# A minibinder for a CatB-related O-acetyltransferase, one variant at a time

Target, a CatB-related O-acetyltransferase from Actinomycetes (possibly one domain of it): MRRGLPGVGSDGHPSSKGDIVIEHDVWIATGVTIVSGVTIGTGAVVGAGSVVTRDVAPYTIVAGNPARLVRPRLDSDVAREMLDIAWWNWPDADVERFADELVAKDTRTALASLREHAATLTT

Starting binder, a 93-residue minibinder: QAVVAKVFFAMNAKNKRDAKLLLIRMYIISKELIEFKKENGGEDSEVVKQLEKILKKVKKEAKKVKNKNDKEVKDKMKDIQDIHEKLSELIIR

Here is the predicted structure of the unmutated complex.
């Protein structure tokens, strides 16, 4: 997922101006161009045909040429908590167990359960 | 120096967990795109109609996956990946 990992479609060539870093849970649509040295944050969505010239903040949707913020996916405080919870690191069974919370229409309503579970994993 | 990439999560979907997470991601993104299009004047009602069809298919496939084991999910993976490809094409406009 980060440096050197293959993807569906073309993959980054870190030999240019710097590595392209794609974090977790990222959706990059068709025909997107990413300039070297850019980081695409966890949970970001990049609209098709976009040209990404700067880092993309976690849990945001960007689109266009140059790509600009369309909207956040989550309020900033919720996004920060989701980054701390780091559900993508959870065992497979836990991800399945908490799938309903992870897809909640309003993530804020699920945070207490997700946070409580994350705390049991980090003792 | 520019690179086109796809979401790694979708590329590695090979078992029930991965298929379920992929369907979840497609559901969330479809819903968010529909809301985005409507907030911007609903200018492309054809795209919204296609996104709504995808949303319906995603919900149907998610229900099917819940009751399947990993082998049965692998047999369905092509159908799920076809939905993913269609959705990816619609994230353009």
């Amino acid at each position: 997922m980060r440096r050197g990992l293959p993807g569906v479609g073309s993959d980054g060539h870190p030999s240019s101006k710097g590595d392209i870093v794609i974090e977790h849970d990222v959706w990059i649509a068709t025909g997107v161009t990413i300039v070297s040295g850019v980081t695409i944050g966890t949970g970001a969505v990049v609209g098709a045909g976009s040209v990404v010239t700067r880092d993309v903040a976690p849990y945001t949707i960007v689109a266009g040429n140059p790509a600009r913020l369309v909207r956040p996916r989550l309020d900033s405080d919720v996004a920060r908590e989701m980054l701390d919870i780091a559900w993508w690191n959870w065992p497979d069974a836990d991800v399945e167990r908490f799938a309903d919370e992870l897809v909640a229409k309003d993530t804020r309503t699920a945070l207490a359960s997700l946070r409580e579970h994350a705390a049991t994993l980090t003792t | 120096q520019a690179v086109v990439a796809k979401v790694f999560f979708a590329m590695n979907a090979k078992n029930k967990r991965d298929a379920k997470l992929l369907l979840i991601r497609m559901y969330i993104i479809s819903k968010e795109l529909i809301e985005f299009k409507k907030e911007n004047g609903g200018e492309d009602s054809e795209v919204v109609k296609q996104l709504e069809k995808i949303l319906k298919k995603v919900k149907k496939e998610a229900k099917k996956v819940k009751n399947k084991n990993d082998k049965e999910v692998k047999d369905k993976m092509k159908d799920i990946q076809d939905i993913h490809e269609k959705l990816s094409e619609l994230i353009i406009r």

The stretch of target surface at issue is largely greasy. W27 and W87 are broad aromatic surfaces, with L102, V103, V45 and V70 among the smaller nonpolar residues around them. Charge is scattered through it: D25, D92 and E96 are acidic, and R71 and R73 are basic. The target also has a strand, T33 to V35, whose backbone could pair with a binder strand. All structures and binding effects here are computed, not measured. The starting binder has no confidently modelled pose. Each variant below is compared with the reference, the best design so far.

## 1. I28V/I91A

This variant shortens two greasy binder side chains: I28 on helix 1 becomes valine, and I91 in the C-terminal loop becomes alanine. According to the prediction, I28V/I91A makes the binder worse at holding the target. The reference stays as it is. Neither design has a trustworthy pose, so no contacts can explain the result. One possible reason is that both replacements remove nonpolar surface, which a greasy target site would miss.

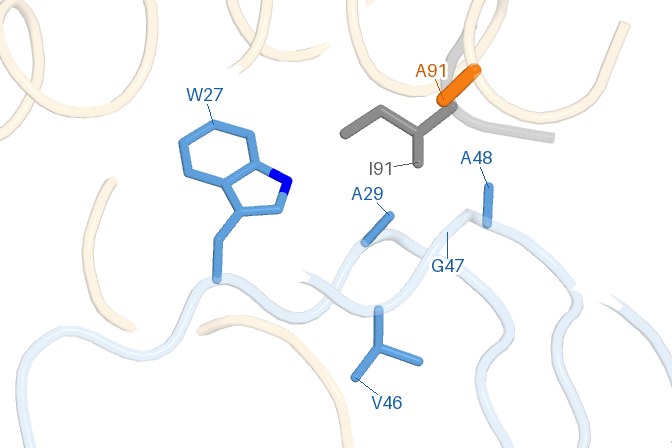
Close-up of I91A, with the old side chain in gray, the new one in orange and target residues W27, A29, V46, G47 and A48 in blue. In every panel, a dashed line is a polar contact in that particular model; the text goes by what most predictions agree on, which may be fewer bonds.

## 2. Q1H/V3K

Both replacements sit at the binder's N-terminus. Q1, in the leading loop, becomes histidine, and V3, on strand 1, exchanges a greasy side chain for a positively charged lysine. All told, the Q1H/V3K variant is predicted to bind the target about as strongly as before. The reference is kept. With no reliable pose on either side of the change, the contacts cannot say why so marked a change of chemistry at V3 matters so little.

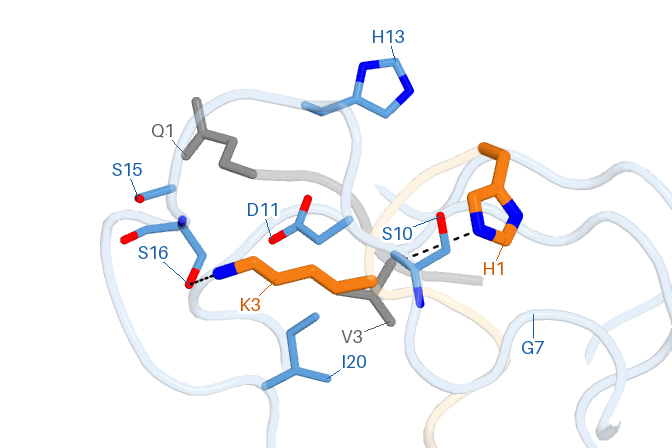
Close-up of V3K and Q1H, with target residues G7, S10, D11, H13, S15, S16 and I20.

## 3. F36Y/H84A

F36, toward the end of helix 1, becomes tyrosine, and H84, on helix 3, becomes alanine. Per the model, F36Y/H84A probably enhances recognition of the target. Both replacements enter the reference. A pose can now be read: the binder's Y36 rests against the target's V70 and R71, and the small A84 lies against W27. The earlier contacts are unknown, so gains cannot be counted. Tyrosine may suit its spot because it pairs an aromatic ring with a polar hydroxyl, beside one greasy and one charged neighbor. The two replacements came together, so neither earns the credit alone.

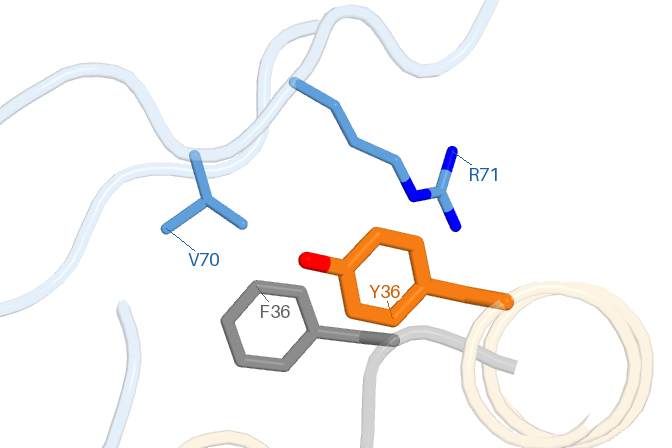
Close-up of F36Y, with target residues V70 and R71.

## 4. L21V/S88D

On helix 1, L21 becomes the shorter valine; on helix 3, S88 becomes a negatively charged aspartate. According to the prediction, L21V/S88D makes the binder better at holding the target. Both are carried forward. Position 21 packs against the target's W87 before and after. At position 88, serine already touches A29 and hydrogen-bonds to the backbone of T30. Aspartate keeps both contacts, adds a hydrogen bond to W27 and packs on T30 as well. Its larger, more polar side chain may explain the extra contacts, though the whole pose also shifts and the effect cannot be divided between the two.

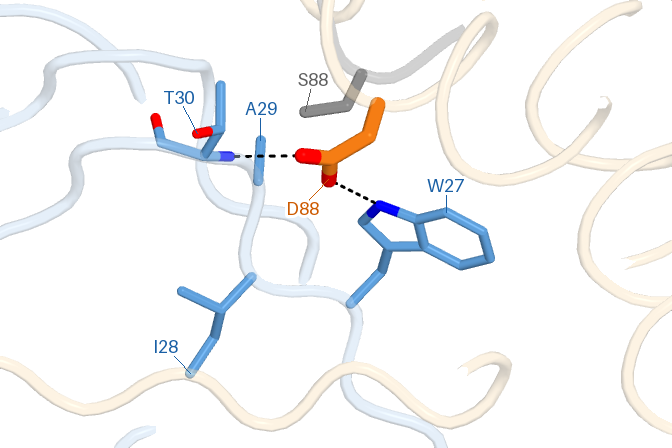
Close-up of S88D, with target residues W27, I28, A29 and T30.

## 5. E32G/E39P

Two glutamates on helix 1 are replaced, E32 by glycine and E39 by proline. All told, the E32G/E39P variant is predicted to bind the target much more weakly. The reference is unchanged. In the reference, E32 packs on the target's R73 and forms a salt bridge with it; G32 makes no lasting contact. Position 39 has none in either design. The pose moves too, and the binder's R17 loses its hydrogen bonds to the backbones of W88 and W90 and its packing on D92. New contacts from I28 to W87 and K31 to V103 do not make up for this. Losing the negative charge opposite R73 is a likely part of the cost, but E39P shares the blame.

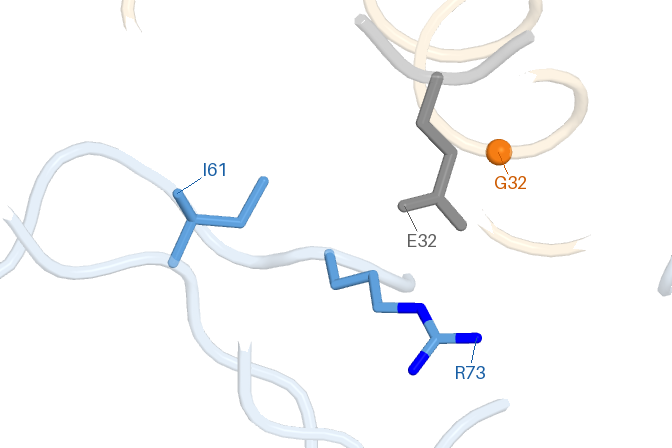
Close-up of E32G, with target residues I61 and R73.

## 6. I28M/R93Q

I28, on helix 1, becomes methionine, and R93, the last residue, becomes a neutral glutamine. Per the model, I28M/R93Q probably enhances recognition of the target. The reference now carries M28 and Q93. I28 packs on the target's V103, whereas M28 makes lighter contact with a wider group: R73, W87, L102 and V103. Methionine's longer, flexible side chain may account for that reach. Position 93 has no steady partner either way, and the binder's I91 and I92 lose their packing on A29 and A63. The contacts therefore explain the gain only in part.

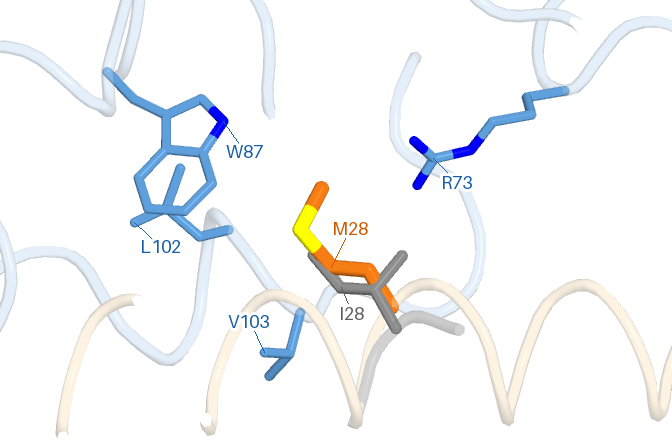
Close-up of I28M, with target residues R73, W87, L102 and V103.

## 7. L22Q/I29V

Both replacements are on helix 1: L22 becomes the polar glutamine, and I29 becomes the shorter valine. According to the prediction, L22Q/I29V makes the binder worse at holding the target. Neither is kept. L22 and I29 both pack on the target's W27, and I29 also reaches V45. Afterward Q22 has only a glancing contact with W27, while V29 leaves it for light contact with V45 and R73. The probable reason is that W27 is left with less nonpolar surface against it.

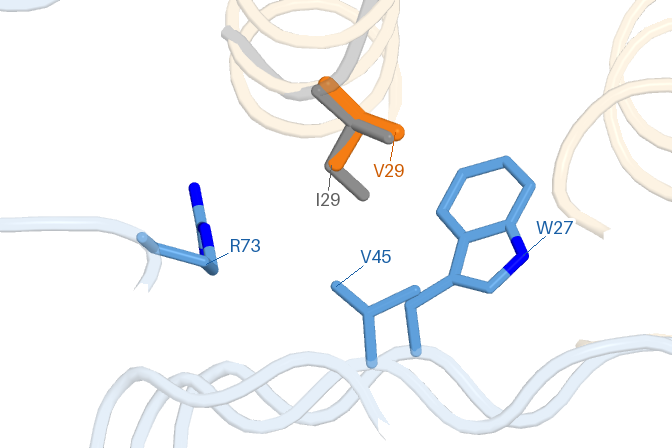
Close-up of I29V, with target residues W27, V45 and R73.

## 8. I24V/M28I

I24, on helix 1, is trimmed to valine, and M28, one turn along, returns to the isoleucine of the starting design. All told, the I24V/M28I variant is predicted to bind the target more weakly. The reference keeps I24 and M28. I24 packs on the target's W87, L102 and V103; V24 loses W87 and makes only light contact with A99, L102 and V103. I28 packs on V103 but gives up methionine's light contacts with R73, W87 and L102. Valine's smaller size plausibly contributes, but the variant does not separate the two positions.

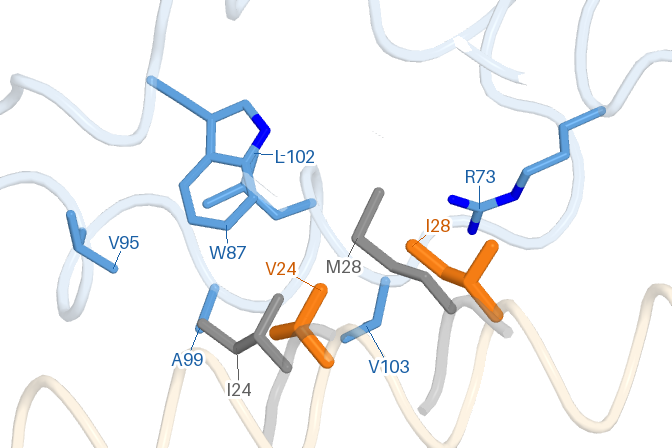
Close-up of I24V and M28I, with target residues R73, W87, V95, A99, L102 and V103.

## 9. E32Q/Y36I

Here E32 becomes glutamine, similar in size but uncharged, and Y36 becomes isoleucine, losing both ring and hydroxyl. Per the model, E32Q/Y36I probably impairs recognition of the target. The reference stands. Q32 still packs on the target's R73 and hydrogen-bonds to it, but the salt bridge is gone. I36 keeps R71 and loses V70. The pose shifts, with I92 gaining A63 and I91 losing G47. A neutral side chain is probably a weaker match for the positive R73, although Y36I may contribute as much.

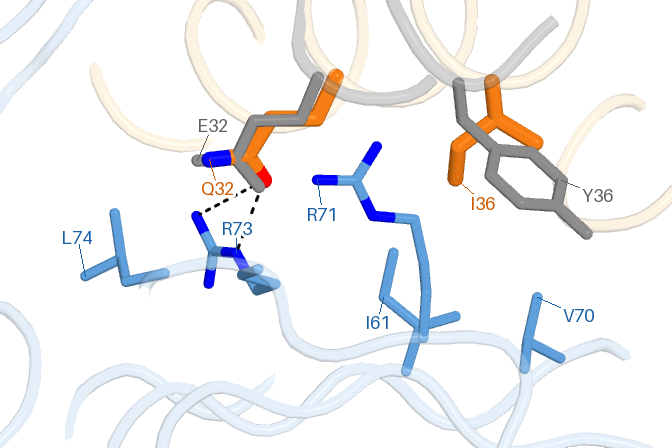
Close-up of E32Q and Y36I, with target residues I61, V70, R71, R73 and L74.

## 10. L22Y/D88E

L22, on helix 1, becomes the bulkier tyrosine, and D88, on helix 3, becomes glutamate, which keeps the charge on a longer side chain. According to the prediction, L22Y/D88E makes the binder worse at holding the target. Neither is adopted. E88 keeps its hydrogen bonds to the target's W27 and to the backbone of T30, and adds packing on W27. Y22, however, has no steady contact, where L22 packs on W27. Elsewhere Y36 loses V70 and I91 loses G47, while K31 gains a hydrogen bond to T107. Tyrosine may simply be too large for the place leucine fills.

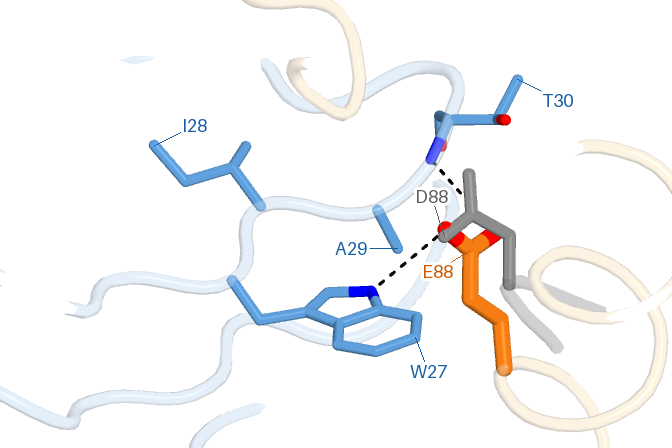
Close-up of D88E, with target residues W27, I28, A29 and T30.

## 11. Q1E/M28L

Q1, at the N-terminus, becomes a negatively charged glutamate, and M28, on helix 1, becomes leucine. All told, the Q1E/M28L variant is predicted to bind the target no differently. The reference keeps Q1 and M28. Q1 lightly touches the target's K17 and S36, and E1 only S36. L28 packs on V103 in place of methionine's wider, lighter contacts. Leucine and methionine are both sizable nonpolar side chains, which may be why the exchange costs little.

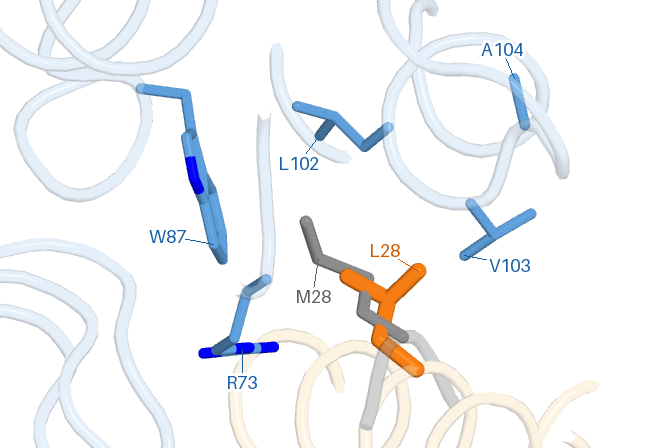
Close-up of M28L, with target residues R73, W87, L102, V103 and A104.

## 12. R17Y/I24Y

Two helix 1 residues become tyrosine: the positively charged R17, near the helix's start, and the greasy I24. Per the model, R17Y/I24Y probably impairs recognition of the target. Both are dropped. R17 hydrogen-bonds to the backbones of the target's W88 and W90 and packs on D92; Y17 packs on D92 and V95 without those hydrogen bonds. Y24 keeps V103 but loses W87 and L102. The pose shifts as well. Tyrosine has no positive charge to set beside the acidic D92, a plausible part of the loss.

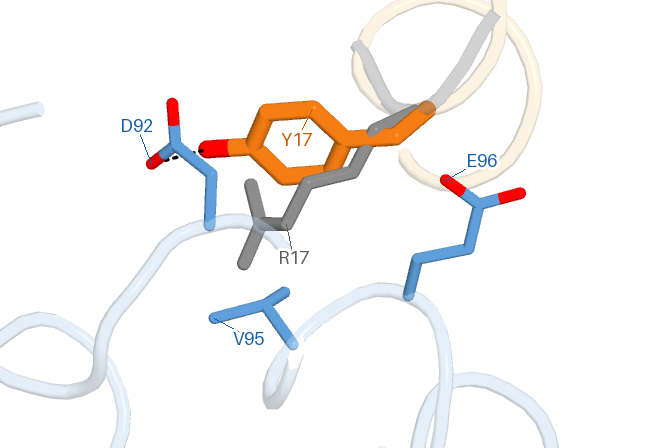
Close-up of R17Y, with the old binder laid onto the new pose and target residues D92, V95 and E96.

## 13. V7P/R25K

V7, in the loop after strand 1, becomes proline, and R25, on helix 1, becomes lysine, also positively charged. According to the prediction, V7P/R25K makes the binder much better at holding the target. Both join the reference. Position 7 moves from the target's I28 to T30. K25 keeps the salt bridge with D25 and the packing on W27, and adds packing on W87 and hydrogen bonds to the backbones of D25 and V26. Nearby, the binder's F8 now packs on W27 and pairs backbone to backbone with I28, and A5 packs on I28; L87 lets go of W27. Lysine may fit because it keeps the charge in a smaller side chain, but the share due to proline is unknown.

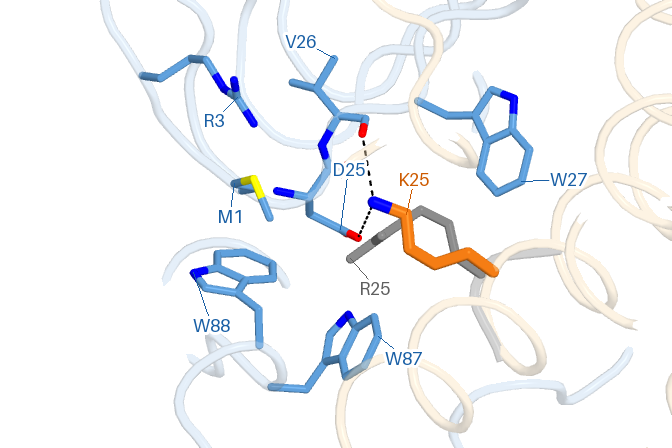
Close-up of R25K, with target residues M1, R3, D25, V26, W27, W87 and W88.

## 14. A2L/Y27F

A2, on strand 1, becomes the much larger leucine, and Y27, on helix 1, becomes phenylalanine, losing only its hydroxyl. All told, the A2L/Y27F variant is predicted to bind the target much more weakly. The reference is retained. L2 actually packs more firmly on the target's T33 and V35 than A2 does, and position 27 packs on V103 throughout. The losses lie elsewhere: A5 leaves I28, F8 loses its backbone pairing with I28, and I92 leaves I61. Leucine's bulk may disturb this neighborhood, though Y27F cannot be excluded.

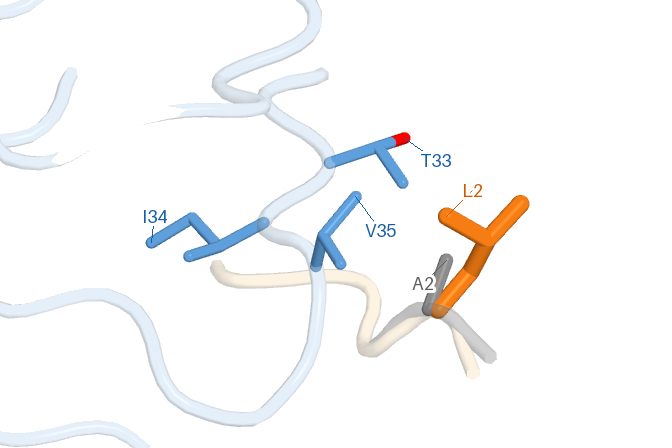
Close-up of A2L, with target residues T33, I34 and V35.

## 15. K25R/Y27F

K25 returns to arginine, and Y27 again becomes phenylalanine; both are on helix 1. Per the model, K25R/Y27F probably impairs recognition of the target. The reference keeps K25 and Y27. R25 retains the salt bridge with the target's D25 and packs on D25, W27 and W87, but the hydrogen bonds to the backbones of D25 and V26 disappear. F27 still packs on V103, while K31 loses its hydrogen bond to that residue's backbone. The lost hydrogen bonds are the likeliest reason, with the two replacements again inseparable.

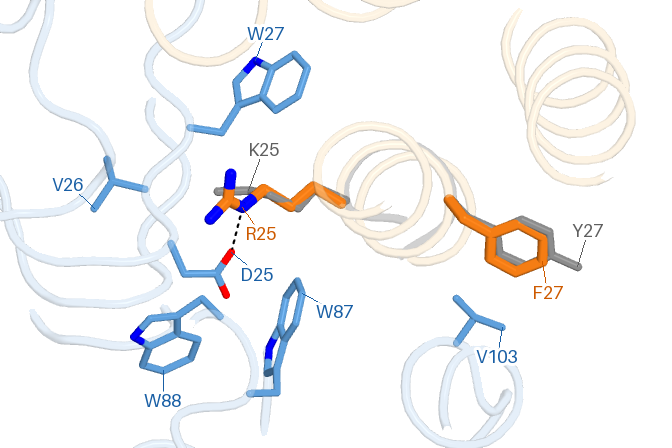
Close-up of K25R and Y27F, with target residues D25, V26, W27, W87, W88 and V103.

## 16. F8L/I24M

F8, in the loop after strand 1, becomes leucine, and I24, on helix 1, becomes methionine. According to the prediction, F8L/I24M makes the binder worse at holding the target. Neither is kept. F8 packs on the target's W27 and pairs through its backbone with I28; L8 makes only light contact with I22 and I28. M24 reaches A99 and V103 as well as L102, so contact there grows. F9 and L87 move onto W27, but P7 loses T30, K20 its salt bridge with E96, and K25 its packing on W87. Leucine has no aromatic ring to offer W27, which may matter most.

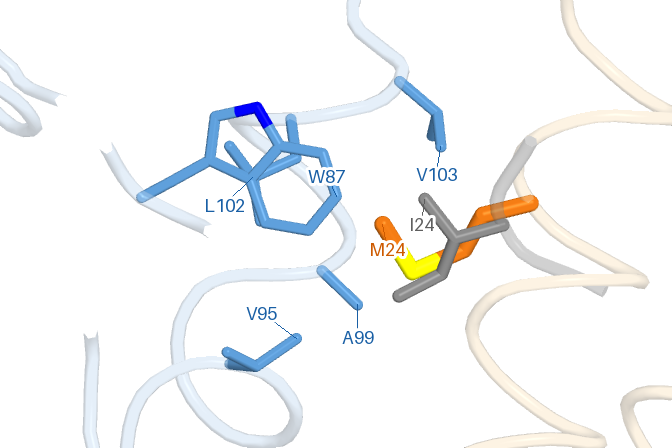
Close-up of I24M, with target residues W87, V95, A99, L102 and V103.

## The final design

The best design overall is the V7P/R25K variant, which also carries L21V, I28M, F36Y, H84A, S88D and R93Q. It is predicted to bind far better than the starting binder, and its modelled interface is confident.

Final binder: QAVVAKPFFAMNAKNKRDAKVLLIKMYMISKELIEYKKENGGEDSEVVKQLEKILKKVKKEAKKVKNKNDKEVKDKMKDIQDIAEKLDELIIQ

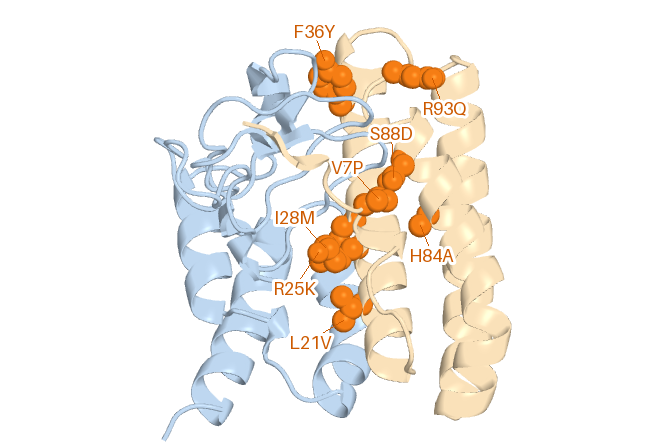
The whole final complex, with the target in pale blue, the binder in pale orange and the side chains that differ from the start as orange spheres.

## What this target wants from a binder

The predictions favor a helix that is greasy on its target-facing side and carries charges matched to the target's. At the center, L22 and I29 pack on W27, V21 on W87, and I24, Y27 and M28 around L102 and V103. Position 22 calls for a mid-sized nonpolar side chain, since the variants with glutamine and tyrosine both fall behind. Position 24 favors isoleucine over valine, tyrosine or methionine, and position 28 a methionine or leucine, though each of these comparisons includes a second replacement.

Around that core, charge should oppose charge: R17 beside D92, K20 with E96, K25 with D25, and E32 with R73. Both variants that remove the charge at E32 do worse, and lysine seems preferable to arginine at position 25. Y36, against V70 and R71, suits an aromatic side chain with a polar end. On helix 3, D88 holds W27 and the backbone of T30, beside a small A84.

The N-terminal segment works largely through its backbone: V3 pairs with I34, A5 with V32 and F8 with I28, while F8's ring also covers W27. In the C-terminal loop, I91 and I92 add nonpolar contact with V45, I61, A63 and V70.

The things to avoid are polar or undersized side chains facing W27, neutral replacements opposite R73, and probably bulk at position 2. Because every variant changes two positions at once, these remain well-founded suspicions rather than isolated effects.